The target was a YtoQ family protein from Cyclostephanos tholiformis.

Target sequence: MPVDVVFSGPVTDHAASDDCGGMILGGEPDKYWHDHKGAMINAIRTRNGIEDADVVVVRFGEKYKQWNAAFDAGYASALGKSLIILQQPEHDHPLKEVDAAAMAVARDPVQVVQILRYVLEGTLPG

Starting minibinder sequence: GIKITREGDYIVMELTLDELLEVLRESVFDIPNEPIRAPFVSREEVKERMEELRGRRIRVRLIQ

Structure prediction before any mutation:
Amino acid sequence: MPVDVVFSGPVTDHAASDDCGGMILGGEPDKYWHDHKGAMINAIRTRNGIEDADVVVVRFGEKYKQWNAAFDAGYASALGKSLIILQQPEHDHPLKEVDAAAMAVARDPVQVVQILRYVLEGTLPG
Amino acid sequence: GIKITREGDYIVMELTLDELLEVLRESVFDIPNEPIRAPFVSREEVKERMEELRGRRIRVRLIQ
């Protein structure tokens, strides 16, 4: 199959992300309000992206303090989206209710792709 | 040849599953490669949702 998915995910250029609020809502020299403007715009974009998605993958990693990701997972769940959680075992207990709302909990990207292949092709891995 | 569009903090790409795997690996997932014993909530419910999506390109959103 030539193209299987339309993927949307985070950019790696954090400088553009940090400034998006200033570029849209006007410049802000105060760090707290600069961060708030960026957060407002990114929250709109995130909610629109969740609303447009068929499948939402939410990653909880060791280096990520992902309180906002849990909020977004809750939003996806409330909209009835097919939610896949990608997390390390250390998060299993503290995120048990988030995991319970999900269609699947994956440990690595291979498992995420296997789930999506099942969705597209109707065959389970292995 | 990947078509890329940028939307603030997010990029949009049209991918094969093999390309999606590479994208997900490049986002620095330092996760143990252990099998998951997390079956779908219900086989019948999962089949119904999957049939609604089958046969069209699926929009996948990554949040981290």

All structures and binding effects described here were computed rather than measured.

## Variant 1: L21->Y/P35->Q

The L21->Y/P35->Q form of the binder was predicted to grip the target about as tightly as the starting design. In the binder's first helix, L21 had rested against target P109, V110 and V113, whereas tyrosine reached only P109 and V110. Loop residue P35 had made no lasting contact, and glutamine merely grazed target R107 and Q111. The starting design remained the parent sequence, the best so far and the base for the next variant.

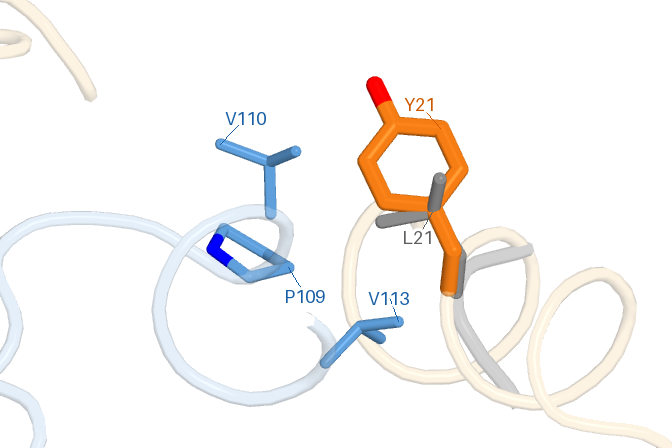
L21->Y beside target P109, V110 and V113, with the old side chain gray, the new one orange and target residues blue. These views use one predicted model apiece and draw its polar contacts as dashes; the text goes by what most predictions agree on, which may be fewer bonds.

## Variant 2: L17->Q

Swapped into the parent sequence, L17->Q impaired predicted binding. L17, in the binder's first helix, had nestled against target D4, L116, R117 and L120, with its backbone hydrogen-bonded to D4. The glutamine variant could not be placed reliably on the target. A polar amide probably suited this largely hydrophobic patch poorly, and leucine stayed.

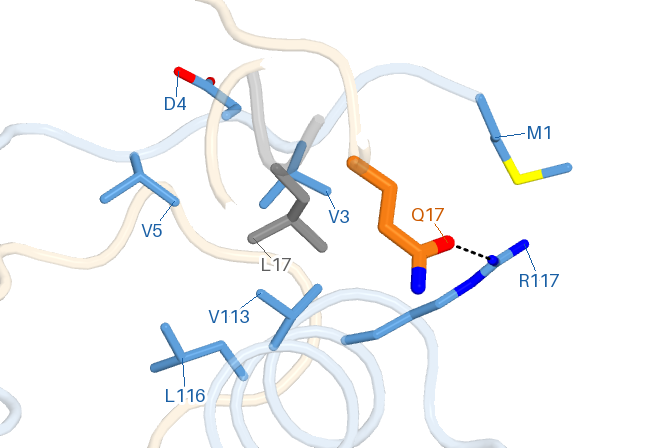
L17->Q among target residues including D4, V113, L116 and R117.

## Variant 3: D30->K

With D30->K, the binder was modelled to bind much like the parent sequence. The backbone of loop residue D30 had formed a hydrogen bond with target Q88, while lysine found no steady partner. Neither that bond nor the sign of the charge seemed to matter much here. The substitution was not kept.

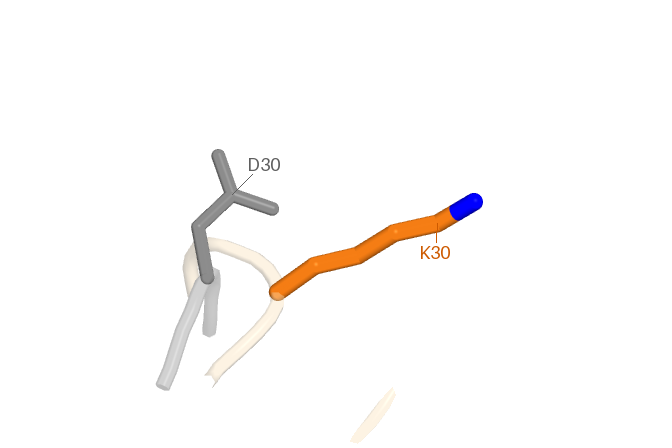
D30->K, with no target residue near enough to be drawn.

## Variant 4: A38->P

As far as predicted binding went, A38->P was beneficial. Alanine in this binder loop had only brushed target V105, and proline had no steady contact of its own. Elsewhere, binder D9 gained a salt bridge with target R45, and binder Y10 and L20 met target S8 and V5 respectively, although binder Q64 left target P10. Proline restricts the backbone, so it may have helped by shaping the loop. This variant became the parent sequence.

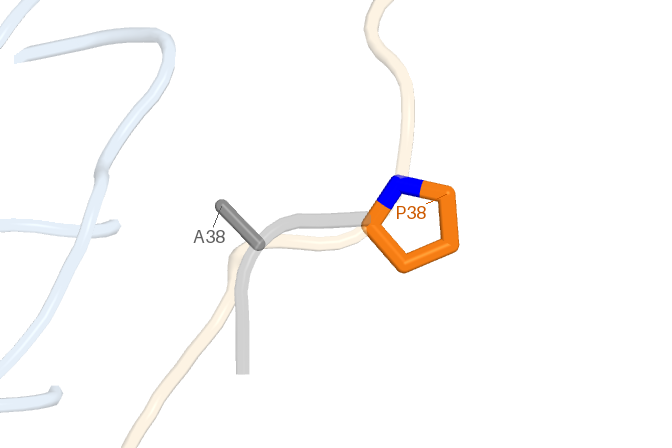
A38->P, with the old binder laid onto the new pose and no target residue close enough to show.

## Variant 5: I11->V

After I11->V, the binder showed roughly the same computed affinity as the parent sequence. In the binder's second strand, both residues made a backbone hydrogen bond with target G9 and leaned against target V11. Both are beta-branched and well suited to strands, and isoleucine's extra carbon appeared dispensable. The parent sequence was unchanged.

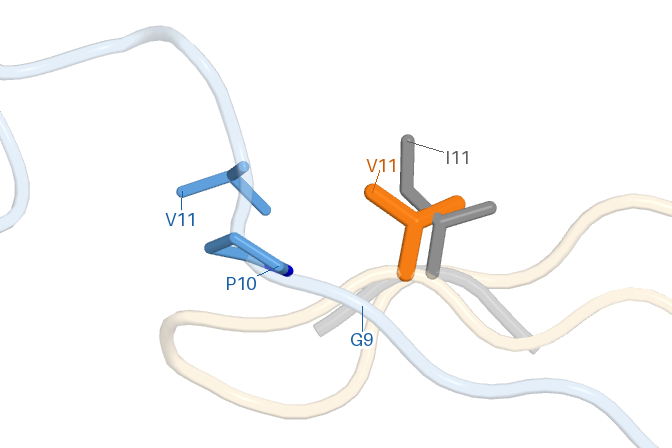
I11->V alongside target G9, P10 and V11.

## Variant 6: D9->E

The prediction flagged D9->E as a loss of affinity. Binder loop residue D9 had paired its backbone with target V11 and formed a salt bridge with target R45. Glutamate, equal in charge but longer, only skimmed these residues and their neighbours. Binder Y10, L20 and L24 also lost contacts, suggesting a disturbance that spread beyond the loop. Aspartate was retained.

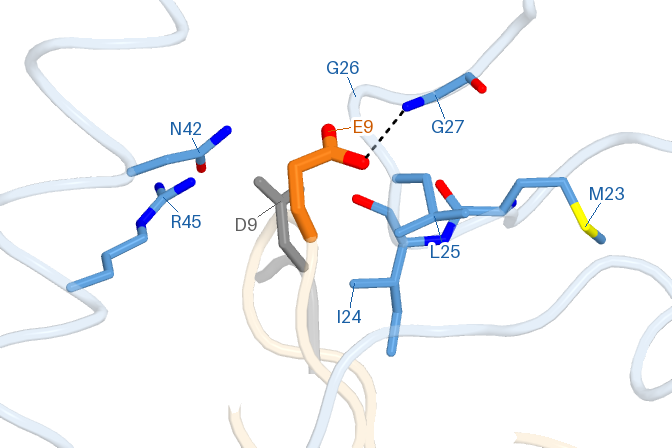
D9->E with target N42, R45 and the stretch from M23 to G27.

## Variant 7: L17->D

The L17->D form of the binder was predicted to grip the target far less tightly and was discarded. Leucine had fitted against target D4, L116, R117 and L120, but aspartate yielded no dependable model of the complex. Burying a charge is costly, and target D4 could have added repulsion. Together with the glutamine result, this suggested that the position needed a hydrophobic side chain.

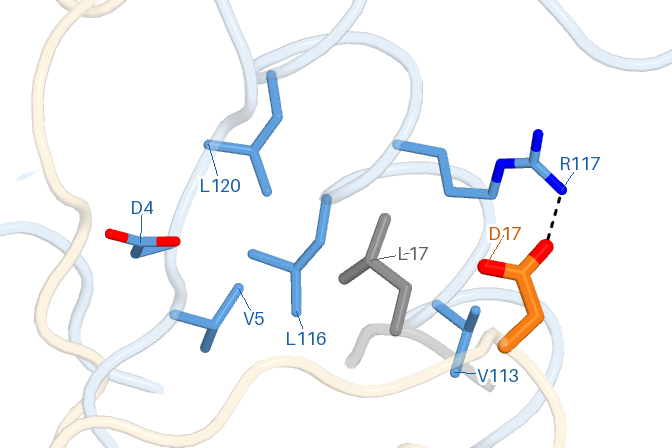
L17->D near target D4, V5, V113, L116, R117 and L120.

## Variant 8: V46->A

Introduced into the parent sequence, V46->A severely impaired modelled binding. V46, in the binder's second helix, had sat against target M103, Y118 and V119. With alanine, the binder's placement was too uncertain to read contacts from. Trimming the side chain to a methyl group probably left this hydrophobic patch underfilled, and valine stayed.

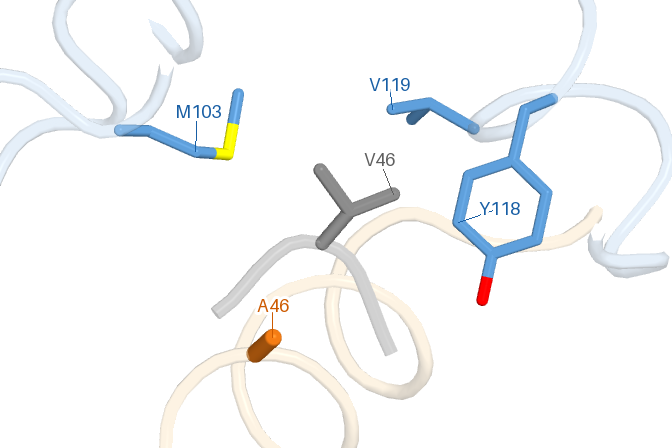
V46->A facing target M103, Y118 and V119.

## Variant 9: L62->F

With L62->F, the binder was expected to bind the target more tightly. L62, in the binder's third strand, had touched target F7, P10 and V57. Phenylalanine exchanged the P10 contact for target R59 and preserved the backbone pairing with target S8. Its broad ring plausibly filled the site better. Among other shifts, binder Y10 gained a hydrogen bond to target T46, and binder G55 a backbone bond to target L120. The substitution was carried forward.

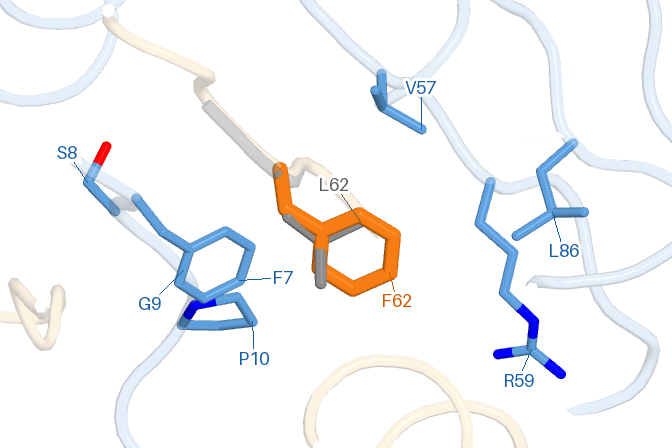
L62->F among target residues including F7, P10, V57 and R59.

## Variant 10: E45->D

For predicted binding, E45->D was detrimental. E45, in the binder's second helix, had lain against target M103, while aspartate held no steady contact. Since the charge was unchanged, shorter reach was the likely problem. Nearby, binder F40 lost its packing against target V105, and binder R37 its backbone bond to target Q111. The variant was dropped.

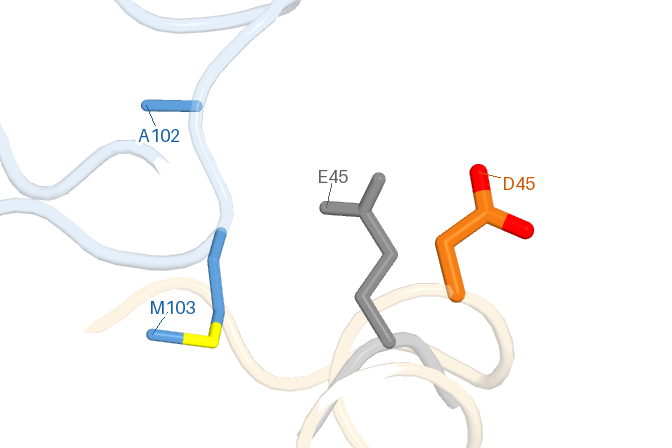
E45->D next to target A102 and M103.

## Variant 11: F40->L/E45->Q

After F40->L/E45->Q, the binder showed a computed gain in affinity over the parent sequence. At loop position 40, leucine preserved phenylalanine's backbone pairing and side-chain contact with target V105. At helix position 45, glutamine kept the contact with target M103 and added hydrogen bonds to the backbone of target A101 and A102.

Unlike a carboxylate, an amide can donate hydrogen bonds to backbone carbonyls. That offered a plausible explanation, but neither substitution was tested alone, so the credit could not be divided. Both entered the parent sequence.

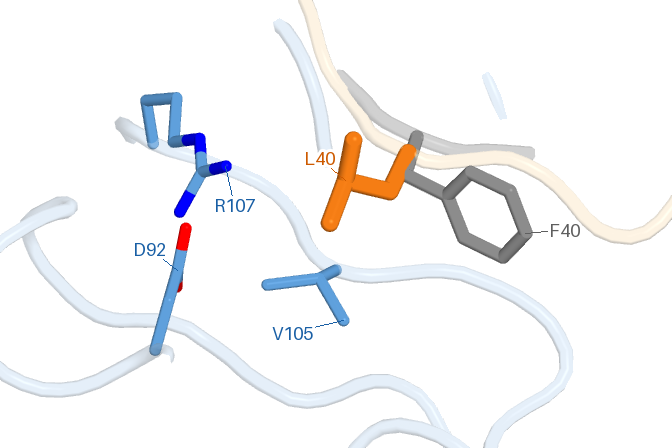
F40->L with target D92, V105 and R107.

## Variant 12: L15->Y

L15->Y was flagged for a predicted drop in affinity. L15, in the binder's second strand, had paired its backbone with target D4 and V5 and touched target F7. Tyrosine held on to V5 and F7 but lost the D4 bond, while binder E14 and T16 parted from target V3 and M1 respectively. The larger ring may have pried up this end of the strand. Leucine remained.

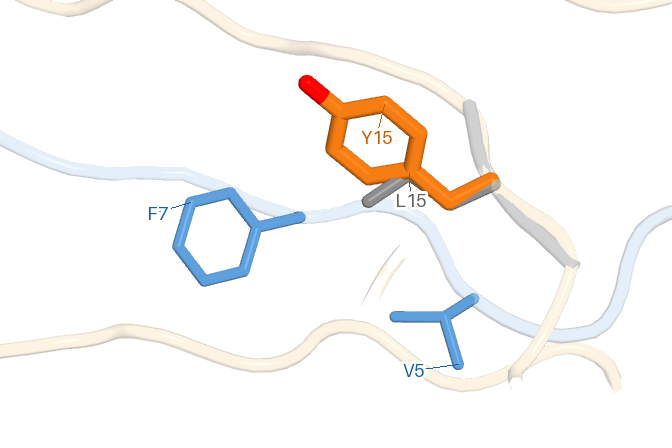
L15->Y beside target V5 and F7.

## Variant 13: M50->L

The M50->L form of the binder was modelled to hold the target less tightly and was set aside. In the binder's second helix, both side chains met target Y118, V119 and G122, so the local contacts did not explain the result. Losses appeared elsewhere, including the contact of binder I11 with target V11 and the bond from binder Q45 to target A101.

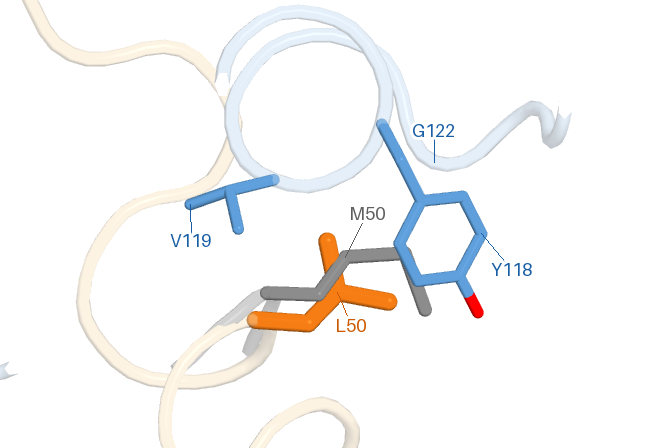
M50->L facing target Y118, V119 and G122.

## Variant 14: D9->E

Swapped into the updated parent sequence, D9->E left predicted binding essentially unaltered. The binder loop again lost its salt bridge with target R45, but this time glutamate maintained the backbone pairing with target V11. That pairing may therefore have mattered more than the salt bridge, and the same substitution evidently could fare differently in another background. It was not adopted.

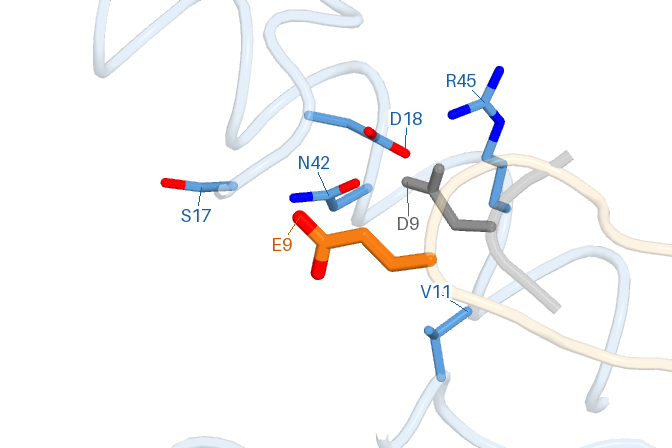
D9->E near target V11, S17, D18, N42 and R45.

## Variant 15: F62->I

With F62->I, the binder was predicted to bind far more loosely. Isoleucine preserved this third-strand position's contacts with target F7, S8 and V57, but not with R59. Binder F29 also lost its backbone bond to target R59, and binder V28 left target L86. A new salt bridge from binder D30 to target R59 did not compensate. The ring, which was retained, may have helped to seat the binder loop bearing these residues.

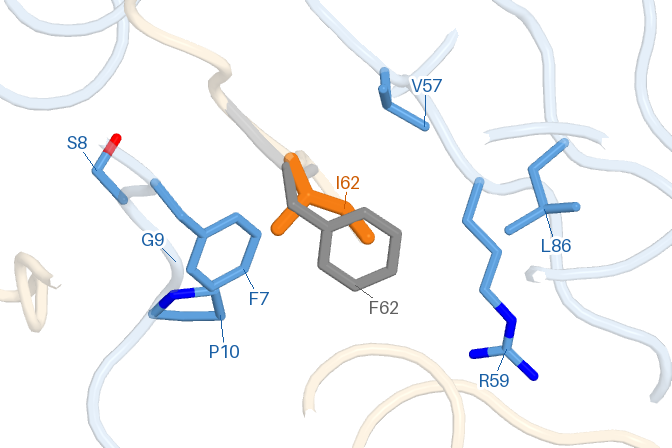
F62->I among target residues including F7, V57, R59 and L86.

## Variant 16: I58->A

In terms of modelled binding, I58->A was detrimental. I58, in the binder's third strand, had pressed against target V5, D54 and L120. Alanine reached only L120, and binder L17 lost its own contact with that residue. Backbone pairing with target D4 and V6 survived, which pointed to missing side-chain bulk as the cause. Isoleucine stayed.

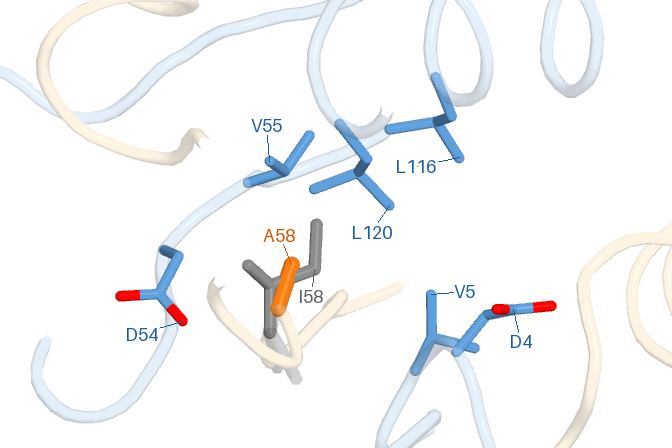
I58->A with target D4, V5, D54, V55, L116 and L120.

## Variant 17: F62->L

After F62->L, the binder showed a loss in predicted affinity relative to the parent sequence. Restoring the original third-strand residue preserved contacts with target F7, S8 and V57 but gave up R59, again suggesting that the ring's reach mattered. The penalty was smaller than with isoleucine, whose branching near the backbone perhaps fitted less well. Phenylalanine was kept.

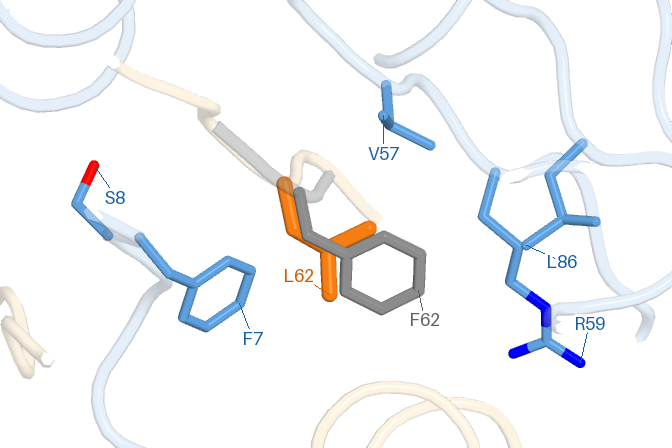
F62->L beside target F7, S8, V57, R59 and L86.

## Variant 18: R49->S

The prediction flagged R49->S as an affinity gain. R49, in the binder's second helix, had hydrogen-bonded to target S82 and the backbone of G80 while lying against S82 and M103. Serine gave up G80, kept the S82 bond and the M103 contact, and newly touched target V119. Binder Q45 also switched a hydrogen bond from target A101 to A100. A small polar residue may have let the helix settle more snugly. The substitution was accepted.

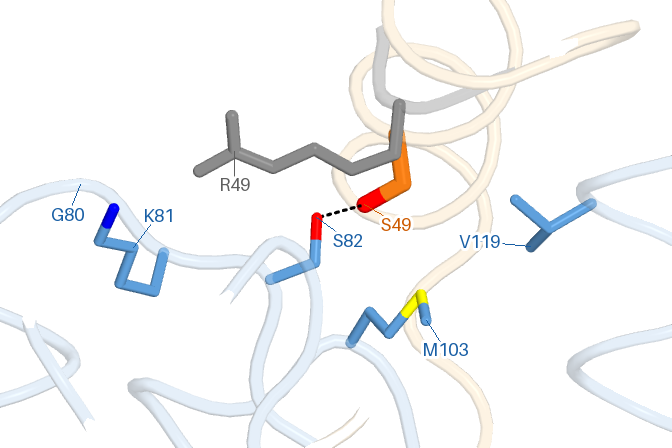
R49->S with target G80, K81, S82, M103 and V119.

## The resulting design

The best design combined A38->P/F40->L/E45->Q/R49->S/L62->F. It was predicted to bind far better than the starting design, and its interface was modelled with confidence.

Final sequence: GIKITREGDYIVMELTLDELLEVLRESVFDIPNEPIRPPLVSREQVKESMEELRGRRIRVRFIQ

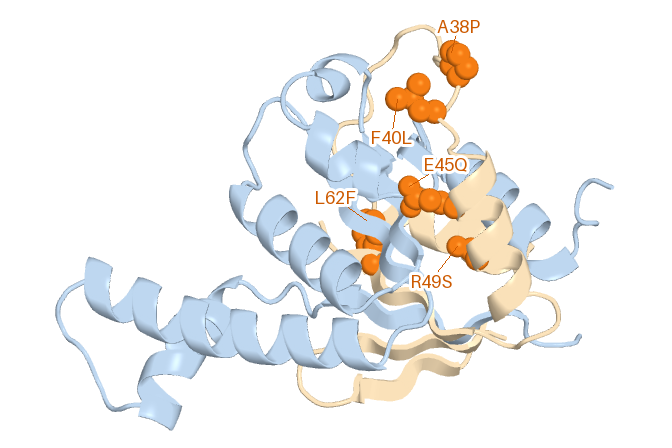
The whole final complex, with the target pale blue, the binder pale orange and the side chains that differ from the start as orange spheres.

## What the predictions favored

The modelled interface rested on backbone pairing: the binder's second strand ran along target D4 to G9, and its third strand bonded to target D4 to S8 and D54 to R59. Around that framework, the predictions favored well-fitted hydrophobic side chains. These were leucine at binder position 17 against target L116 and L120, valine at 46 against target M103 and Y118, methionine at 50 against target Y118 and V119, and isoleucine at 58 against target V5 and L120. At 62, phenylalanine reaching target F7, V57 and R59 outperformed both aliphatic alternatives.

Near target M103, the predictions favored neutral hydrogen-bonding residues: serine at binder position 49, and glutamine at 45 in company with leucine at 40. Proline suited loop position 38, possibly through its shape, while the substitutions tried at binder positions 11, 21, 30 and 35 made little difference.

The predictions argued against a polar or charged residue at binder position 17, alanine at 46 or 58, aspartate at 45 and tyrosine at 15. Even conservative exchanges called for care, since leucine at 50 lowered predicted affinity and glutamate at 9 was at best neutral.